# Designing a minibinder for a DUF2267 protein

The target is a DUF2267 domain-containing protein from Candidatus Saccharibacteria, and the sequence used may be just one domain of it.

Target sequence: MFELDDKFFEEIGLNAMPQNEKESFKNHVQEEIQVRVGERISDGMTIEKMQEFENIIDNVPGAVDGWLNQNVPNYRSDEIFNALKQQNQTADEESILSEYAAMKWLSINRPDFTQVIATVMDEVKRELRTNAGKILG

The starting binder has 83 residues: SKEEIIQEITELILEIIAAVKEIRRNGGNDEEGVEKLRKLKEELRRVIIEAMKEGDEDLRPLIKAAKKVLFPAILFLLERKRQ

This is the structural model for those sequences.
């Protein structure tokens, strides 16, 4: 979903963190961001919509094809779909379709998804920067 | 019963949180952990539906909390597929 690089550590004042600790810390921060994003995106979402998304993610037989044909009928001409195939030339088509359908599902059902990520990232950065001295201590 | 639903949802929430942490710790080749997480989220979804059918207002905060665990688990599995 997102990567936390050396620039991220500089922005929050943790660039001095030992490299072996940075990886474990990065994993914890990614988990926190992912949880916060998922919680906000789930707000107001019906269980039926969540099940629809689950079936796409789990590649339940017929779910991806059925959903795409109903909701994105011209997907094979979509630039995003074709770019995804180019990036993943060794992956089977079913996996590519499932990932594509999941991203389209998010864009249709939560078009604010990218903004929610940005907002959560800013919040977490502020919290971490405020506490950088304690974290390094 | 209401008490059974509360206990089951609470246990599933904790198990899902633990399963995600275990998968992250093991890195890219935890297919057993991924399958376990997939089954846990399916089970959590089923119990959420059961709780909604119960219609008890006291369950509403728990149902909301469970959805806030369920959806991040779904997103985690999507992110893992992309890796």
């Amino acid at each position: 979903m997102f990567e936390l690089d050396d620039k991220f550590f500089e922005e929050i004042g943790l660039n001095a963190m030992p490299q072996n600790e940075k990886e474990s810390f990065k994993n914890h921060v990614q988990e926190e961001i992912q949880v916060r994003v998922g919680e906000r995106i789930s707000d107001g979402m019906t269980i039926e919509k969540m099940q629809e998304f689950e079936n796409i993610i789990d590649n339940v037989p017929g779910a991806v094809d059925g959903w795409l044909n109903q909701n994105v009928p011209n997907y094979r001409s979509d630039e995003i779909f074709n770019a995804l195939k180019q990036q993943n030339q060794t992956a089977d088509e079913e996996s590519i379709l499932s990932e594509y359908a999941a991203m389209k599902w998010l864009s249709i059902n939560r078009p604010d998804f990218t903004q929610v990520i940005a907002t959560v990232m800013d919040e977490v950065k502020r919290e971490l920067r405020t506490n950088a001295g304690k974290i390094l201590g | 019963s209401k008490e059974e639903i509360i206990q089951e949802i609470t246990e599933l929430i904790l198990e899902i949180i633990a399963a995600v942490k275990e998968i992250r710790r093991n890195g890219g080749n935890d297919e057993e952990g991924v399958e376990k997480l997939r089954k846990l989220k399916e089970e959590l979804r089923r119990v959420i539906i059961e709780a909604m059918k119960e219609g008890d207002e006291d369950l509403r905060p728990l149902i909301k909390a469970a959805k806030k665990v369920l959806f991040p688990a779904i997103l985690f599995l999507l992110e893992r597929k992309r890796q």

The site is mostly helical. On the target, Ile41, Met45, Ile47, Met50, Phe53 and Ile57 offer hydrophobic surface, alongside acidic residues such as Glu31, Glu39, Glu54, Asp58 and Glu99. All structures and binding effects here come from computed models of the complex, with nothing measured. Each mutant is compared with the parent, meaning the best design so far.

## 1. K68E/R82S

Is the K68E/R82S mutant predicted to bind more strongly or more weakly? More weakly. In the parent's third helix, Lys68 lies against target Glu39, and Arg82 forms a salt bridge with target Glu99. The mutant cannot be placed reliably on the target. Removing positive charge and adding negative charge plausibly suits this acidic surface poorly, but the pair does not show which replacement matters.

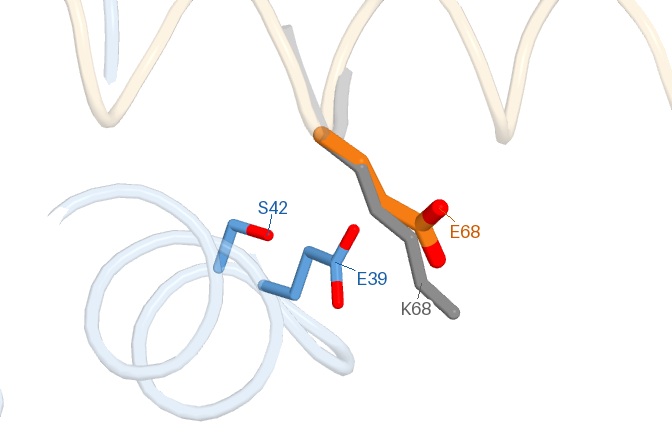
K68E near target Glu39 and Ser42, with the old side chain gray, the new one orange and target residues blue. Each close-up shows one of several predicted models, with close polar atoms joined by dashes; the discussion ignores those that don't recur across predictions.

## 2. V20Q

Is a colleague right to expect poorer binding from V20Q? Yes, the prediction agrees. Val20, in the binder's first helix, has no consistent contact with the target, yet the glutamine mutant finds no dependable binding position. The contacts do not explain this, though a longer, polar side chain might disturb the binder's own packing.

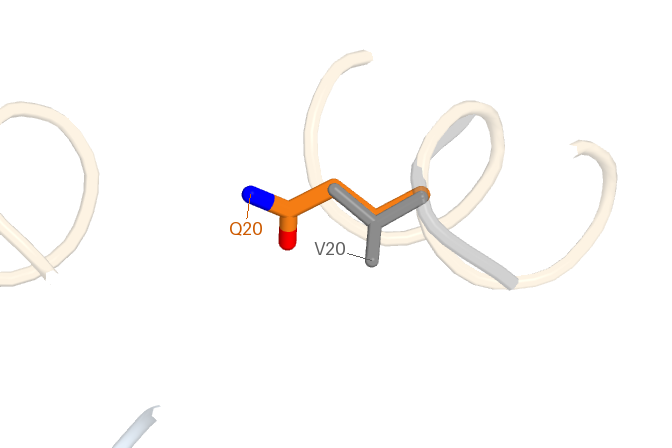
V20Q laid onto the parent's pose, with no target residue close enough to draw.

## 3. F71M

Does F71M help or hurt predicted binding? It helps a great deal. Phe71, in the binder's third helix, nestles among target Gly38, Ile41, Ser42, Met45, Met50, Phe53 and Trp105. Methionine keeps all of these but Trp105. Elsewhere, binder Arg24 gains a salt bridge to target Glu31, and binder Leu70 and Pro72 reach target Met50 and Glu39 respectively, while binder Arg45 packs less against target Glu54.

A slimmer, nonaromatic side chain probably lets the helix settle better into this hollow. The mutant becomes the parent.

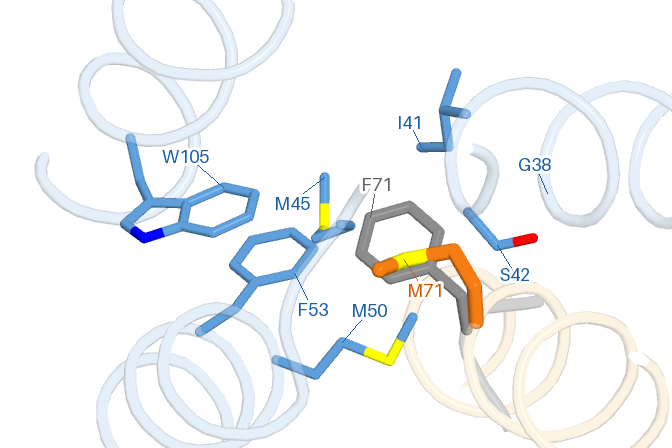
F71M among target Gly38, Ile41, Ser42, Met45, Met50, Phe53 and Trp105.

## 4. M71L/L75M

Should M71L/L75M be a priority when choosing binders to make? There is no particular reason, as predicted binding is about unchanged. Leucine at binder position 71 keeps methionine's contacts except target Phe53. A turn away, binder Leu75 touches target Val37, Ile41, Phe53 and Phe113 and has a backbone hydrogen bond to Gln34; methionine there touches only Gln34 and Phe53. Binder Arg24 also shifts toward target Glu32. Medium-sized hydrophobic side chains seem acceptable as a pair, and the parent stays.

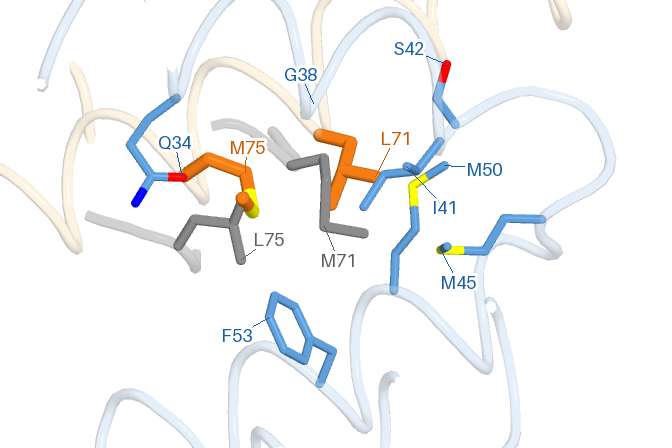
M71L/L75M beside target Gln34, Ile41, Met45, Met50 and Phe53.

## 5. R82S

Does R82S affect how the binder is predicted to bind? It doesn't appear to. Serine, near the binder's C-terminus, only grazes target Glu99, where arginine makes a salt bridge. That bridge seems dispensable, perhaps because water competes for charges at the rim. This points toward K68E as the problem in the first mutant, although the parent differs. Arg82 is kept.

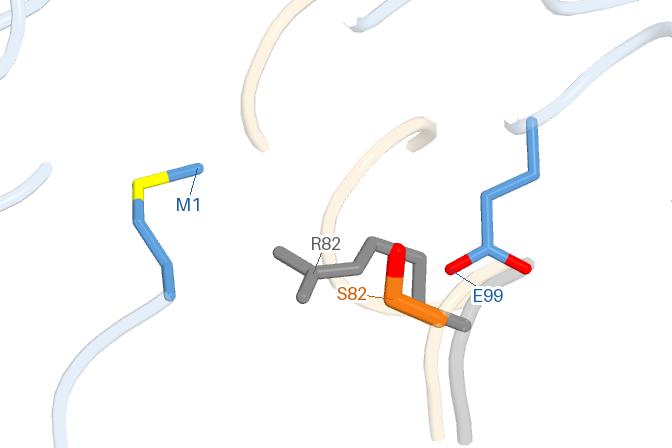
R82S near target Met1 and Glu99.

## 6. I48L/L75M

Which word fits the predicted binding of I48L/L75M, stronger or weaker? Neither; it is about equal. In the binder's second helix, leucine at 48 rests against target Ile47 just as isoleucine does. Binder Met75 keeps target Ile41, Phe53 and Phe113, trades Val37 for Leu106, and lacks the hydrogen bond to Gln34. Both replacements preserve hydrophobic character and approximate size, which may be why so little changes. Neither is carried forward.

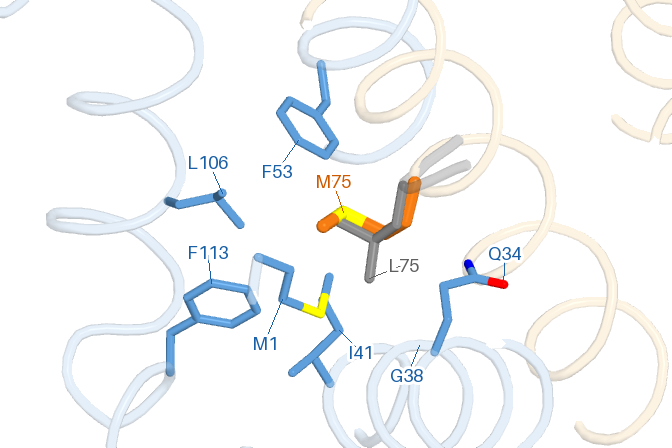
L75M among target Ile41, Phe53, Leu106 and Phe113.

## 7. K67M

Is it true, as a colleague thinks, that K67M binds more poorly than the parent? In the model, yes, and by a wide margin. Lys67, in the binder's third helix, lies along target Ile47 and Met50 and hydrogen bonds to the backbone of target Met45. Methionine is similarly long but cannot donate that bond, and the mutant's placement becomes uncertain. The bond may help position this particular parent, though that is only an inference.

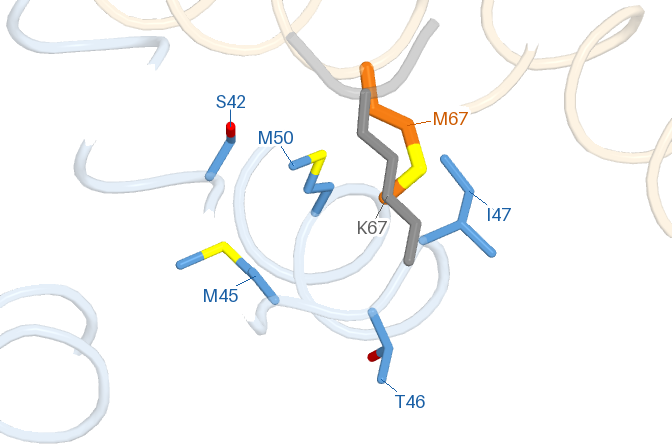
K67M beside target Met45, Thr46, Ile47 and Met50.

## 8. R38E/I74W

Does R38E/I74W help or hurt in the prediction? It hurts badly. Binder Arg38, in the second helix, forms a salt bridge with target Asp58, and binder Ile74, in the third, sits against target Phe53 and Glu54. No trustworthy arrangement emerges for the mutant. Glutamate could repel the aspartate, and tryptophan could crowd the interface, but their effects cannot be separated.

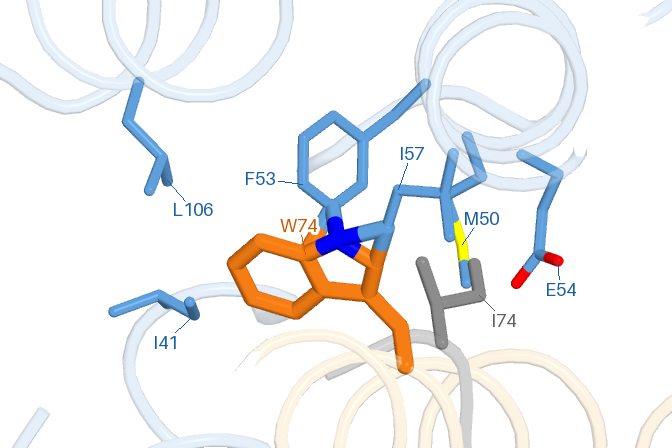
I74W near target Met50, Phe53, Glu54 and Ile57.

## 9. L78I/K81N

Does L78I/K81N deserve priority? No, predicted binding falls sharply. Late in the binder's third helix, Leu78 leans on target Ile57, while Lys81 hydrogen bonds to that residue's backbone and to target Ser98. The model cannot settle on a position for the mutant. Isoleucine branches closer to the backbone, and asparagine is shorter and uncharged, so either might fail to reach its partners.

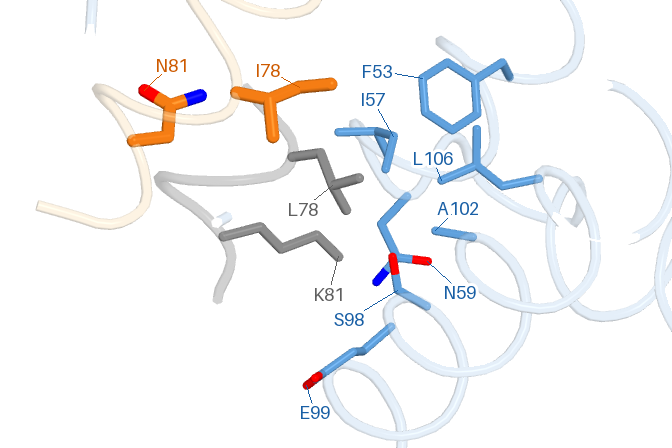
L78I/K81N near target Phe53, Ile57, Ser98 and Ala102.

## 10. M71F/K81R

Does M71F/K81R make a difference to predicted binding? It seems to: binding weakens. Binder Arg81 keeps lysine's hydrogen bonds to target Ile57 and Ser98. Binder Phe71 regains target Trp105, but binder Arg24 loses its salt bridge to target Glu31, and binder Pro72 and Leu75 lose target Glu39 and Val37 respectively. This largely undoes the changes seen with F71M, making the ring the likelier cause, although K81R is not tested alone.

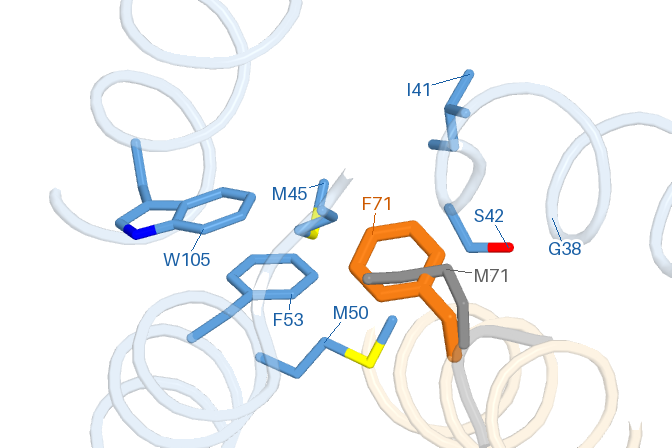
M71F among target Ile41, Met45, Met50, Phe53 and Trp105.

## 11. K68S

Is the modelled binding of K68S stronger or weaker? Weaker. Serine at binder position 68 still touches target Glu39, as lysine does, so the contacts alone do not explain the drop. The likely loss is positive charge beside an acidic residue, a reading that also fits the mutant containing K68E. Lys68 stays.

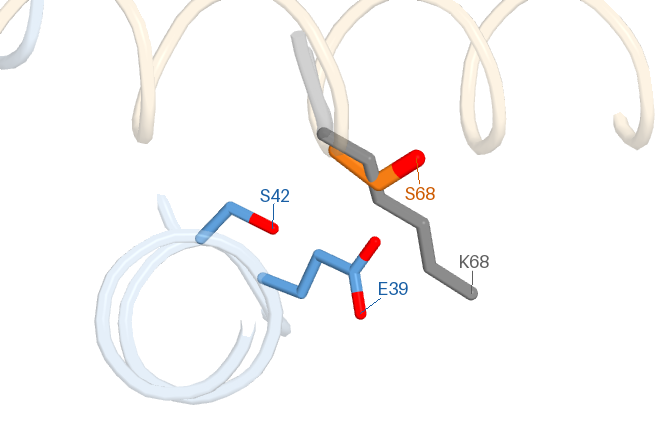
K68S beside target Glu39 and Ser42.

## 12. K21R/M52Q

A colleague expects K21R/M52Q to bind more poorly; does the model agree? No, it predicts stronger binding. Neither lysine nor arginine at position 21, in the binder's first helix, holds a lasting contact with the target. Position 52, in the second helix, only brushes target Ile47 as either methionine or glutamine. The contacts leave the gain unexplained, and neither replacement can take sole credit. Both enter the parent.

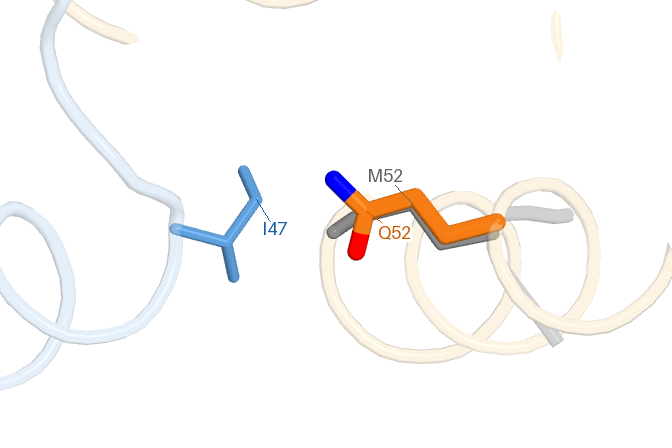
M52Q near target Ile47.

## 13. L75F

Is L75F expected to help or hurt? It hurts greatly. Like leucine, phenylalanine at binder position 75 touches target Ile41, Phe53 and Phe113. It adds target Met1, Gly38 and Leu106 but loses Val37 and the hydrogen bond to Gln34, and binder Lys81 lets go of target Ser98. Since methionine is tolerated here in paired replacements, the broad, rigid ring probably fits poorly. Touching more of the target need not mean fitting it better.

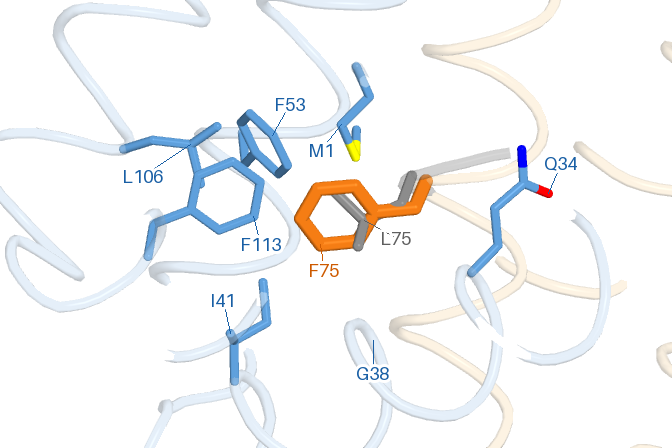
L75F among target Met1, Gly38, Ile41, Phe53, Leu106 and Phe113.

## 14. Q52L

Should Q52L move up the list of binders to make? No, its predicted binding drops. Binder Gln52 skims target Ile47, whereas leucine makes no regular target contact. Farther away, binder Leu75 loses its backbone hydrogen bond to target Gln34. These small changes explain little, but with both leucine and methionine in less favored designs, this edge position may prefer a polar side chain.

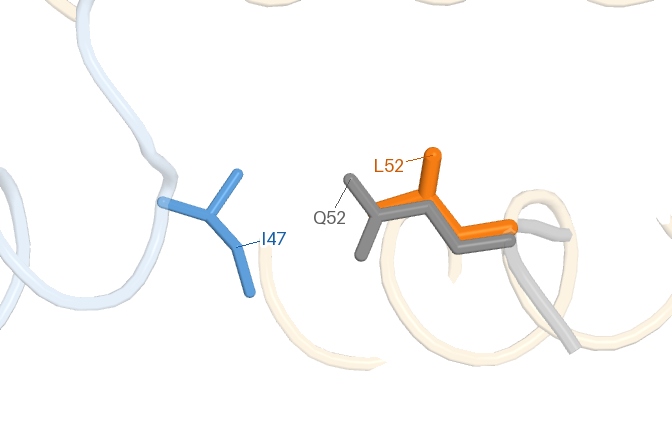
Q52L near target Ile47.

## 15. L77I

Does L77I have any effect on modelled binding? Apparently so: binding improves. Position 77, in the binder's third helix, makes only glancing contact with target Ile57 and Asp58 before and after. The backbone hydrogen bond to target Gln34 moves from binder Leu75 to Pro72. Binder Lys81 loses target Ser98, and binder Arg38 packs less against target Asp58. Isoleucine may subtly reseat the helix, though the contacts give no clear cause. This mutant becomes the parent.

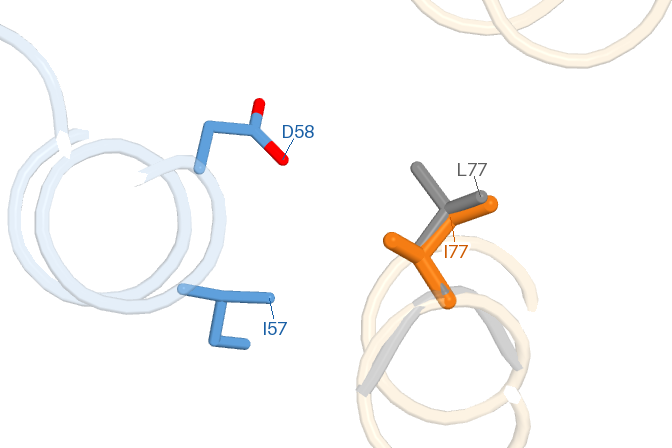
L77I near target Ile57 and Asp58.

## 16. R46E

Stronger or weaker: what is predicted for R46E? Neither, as the two are about level. Position 46, in the binder's second helix, stays clear of lasting target contact with either charge. Binder Lys81 gains a salt bridge to target Asp58, without evident benefit. A charge reversal is probably tolerated here because it lies outside the interface. The parent keeps Arg46.

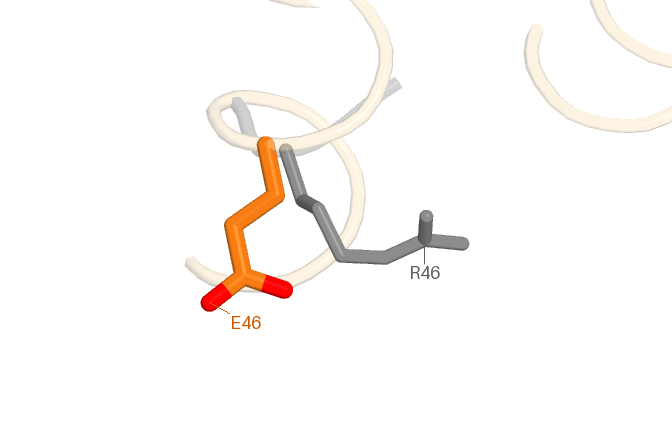
R46E, with no target residue close enough to draw.

## 17. V47A/K67M

Would a colleague be right that V47A/K67M binds more poorly? No, predicted binding is comparable. Binder position 47, in the second helix, has no stable target contact as valine or alanine. Binder Met67 gives up lysine's hydrogen bond to target Met45 but keeps target Ile47 and Met50 and adds Thr46. Binder Met71 also loses touch with target Met45.

Given the steep predicted loss from K67M alone, the hydrogen bond's importance seems to depend on context. Either V47A or the replacements adopted since could account for the difference. The parent is retained.

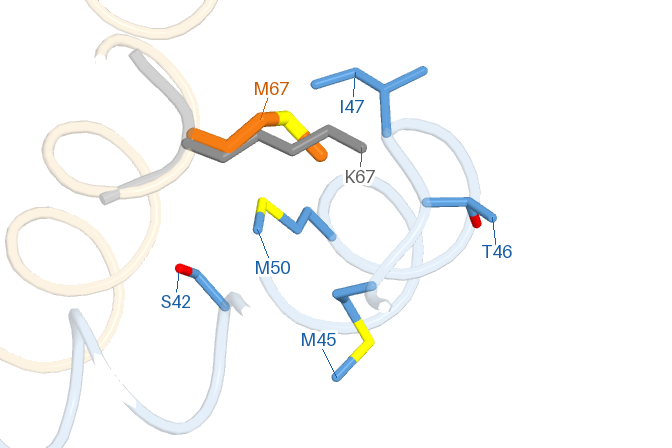
K67M beside target Met45, Thr46, Ile47 and Met50.

## What does this target want from a binder?

The best design is mutant 15, which carries K21R/M52Q/F71M/L77I. It is predicted to bind far better than the starting design, with a confidently modelled interface.

Final sequence: SKEEIIQEITELILEIIAAVREIRRNGGNDEEGVEKLRKLKEELRRVIIEAQKEGDEDLRPLIKAAKKVLMPAILFILERKRQ

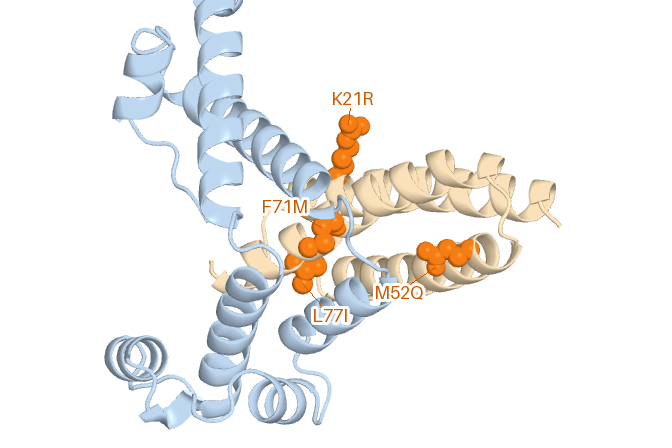
The whole final complex, with the target pale blue, the binder pale orange and side chains that differ from the start as orange spheres.

The predictions favor medium-sized hydrophobic side chains along the binder's third helix. Met71 fills the hollow around target Ile41, Met45, Met50 and Phe53, while Ile74 and Leu75 flank target Phe53 and Leu78 meets target Ile57. From the second helix, Ile48 and Ile49 cover target Ile47.

Around this core, the models favor positive side chains facing the target's acids: binder Arg24 at Glu31, Lys41 and Arg45 at Glu54, and Lys68 at Glu39. Of these, only Lys68 is tested by replacement. Binder Lys67 and Lys81 hydrogen bond to the target's backbone, and lysine is the safer choice at 67, while the charges at 46 and 82 appear optional. Binder Val20, Ile77 and the Arg21/Gln52 pair are also favored despite little direct contact.

The predictions argue against phenylalanine at binder positions 71 and 75, removing the positive charge at 68, glutamine at 20 and leucine at 52. They also strongly disfavor R38E/I74W and L78I/K81N, though only as pairs.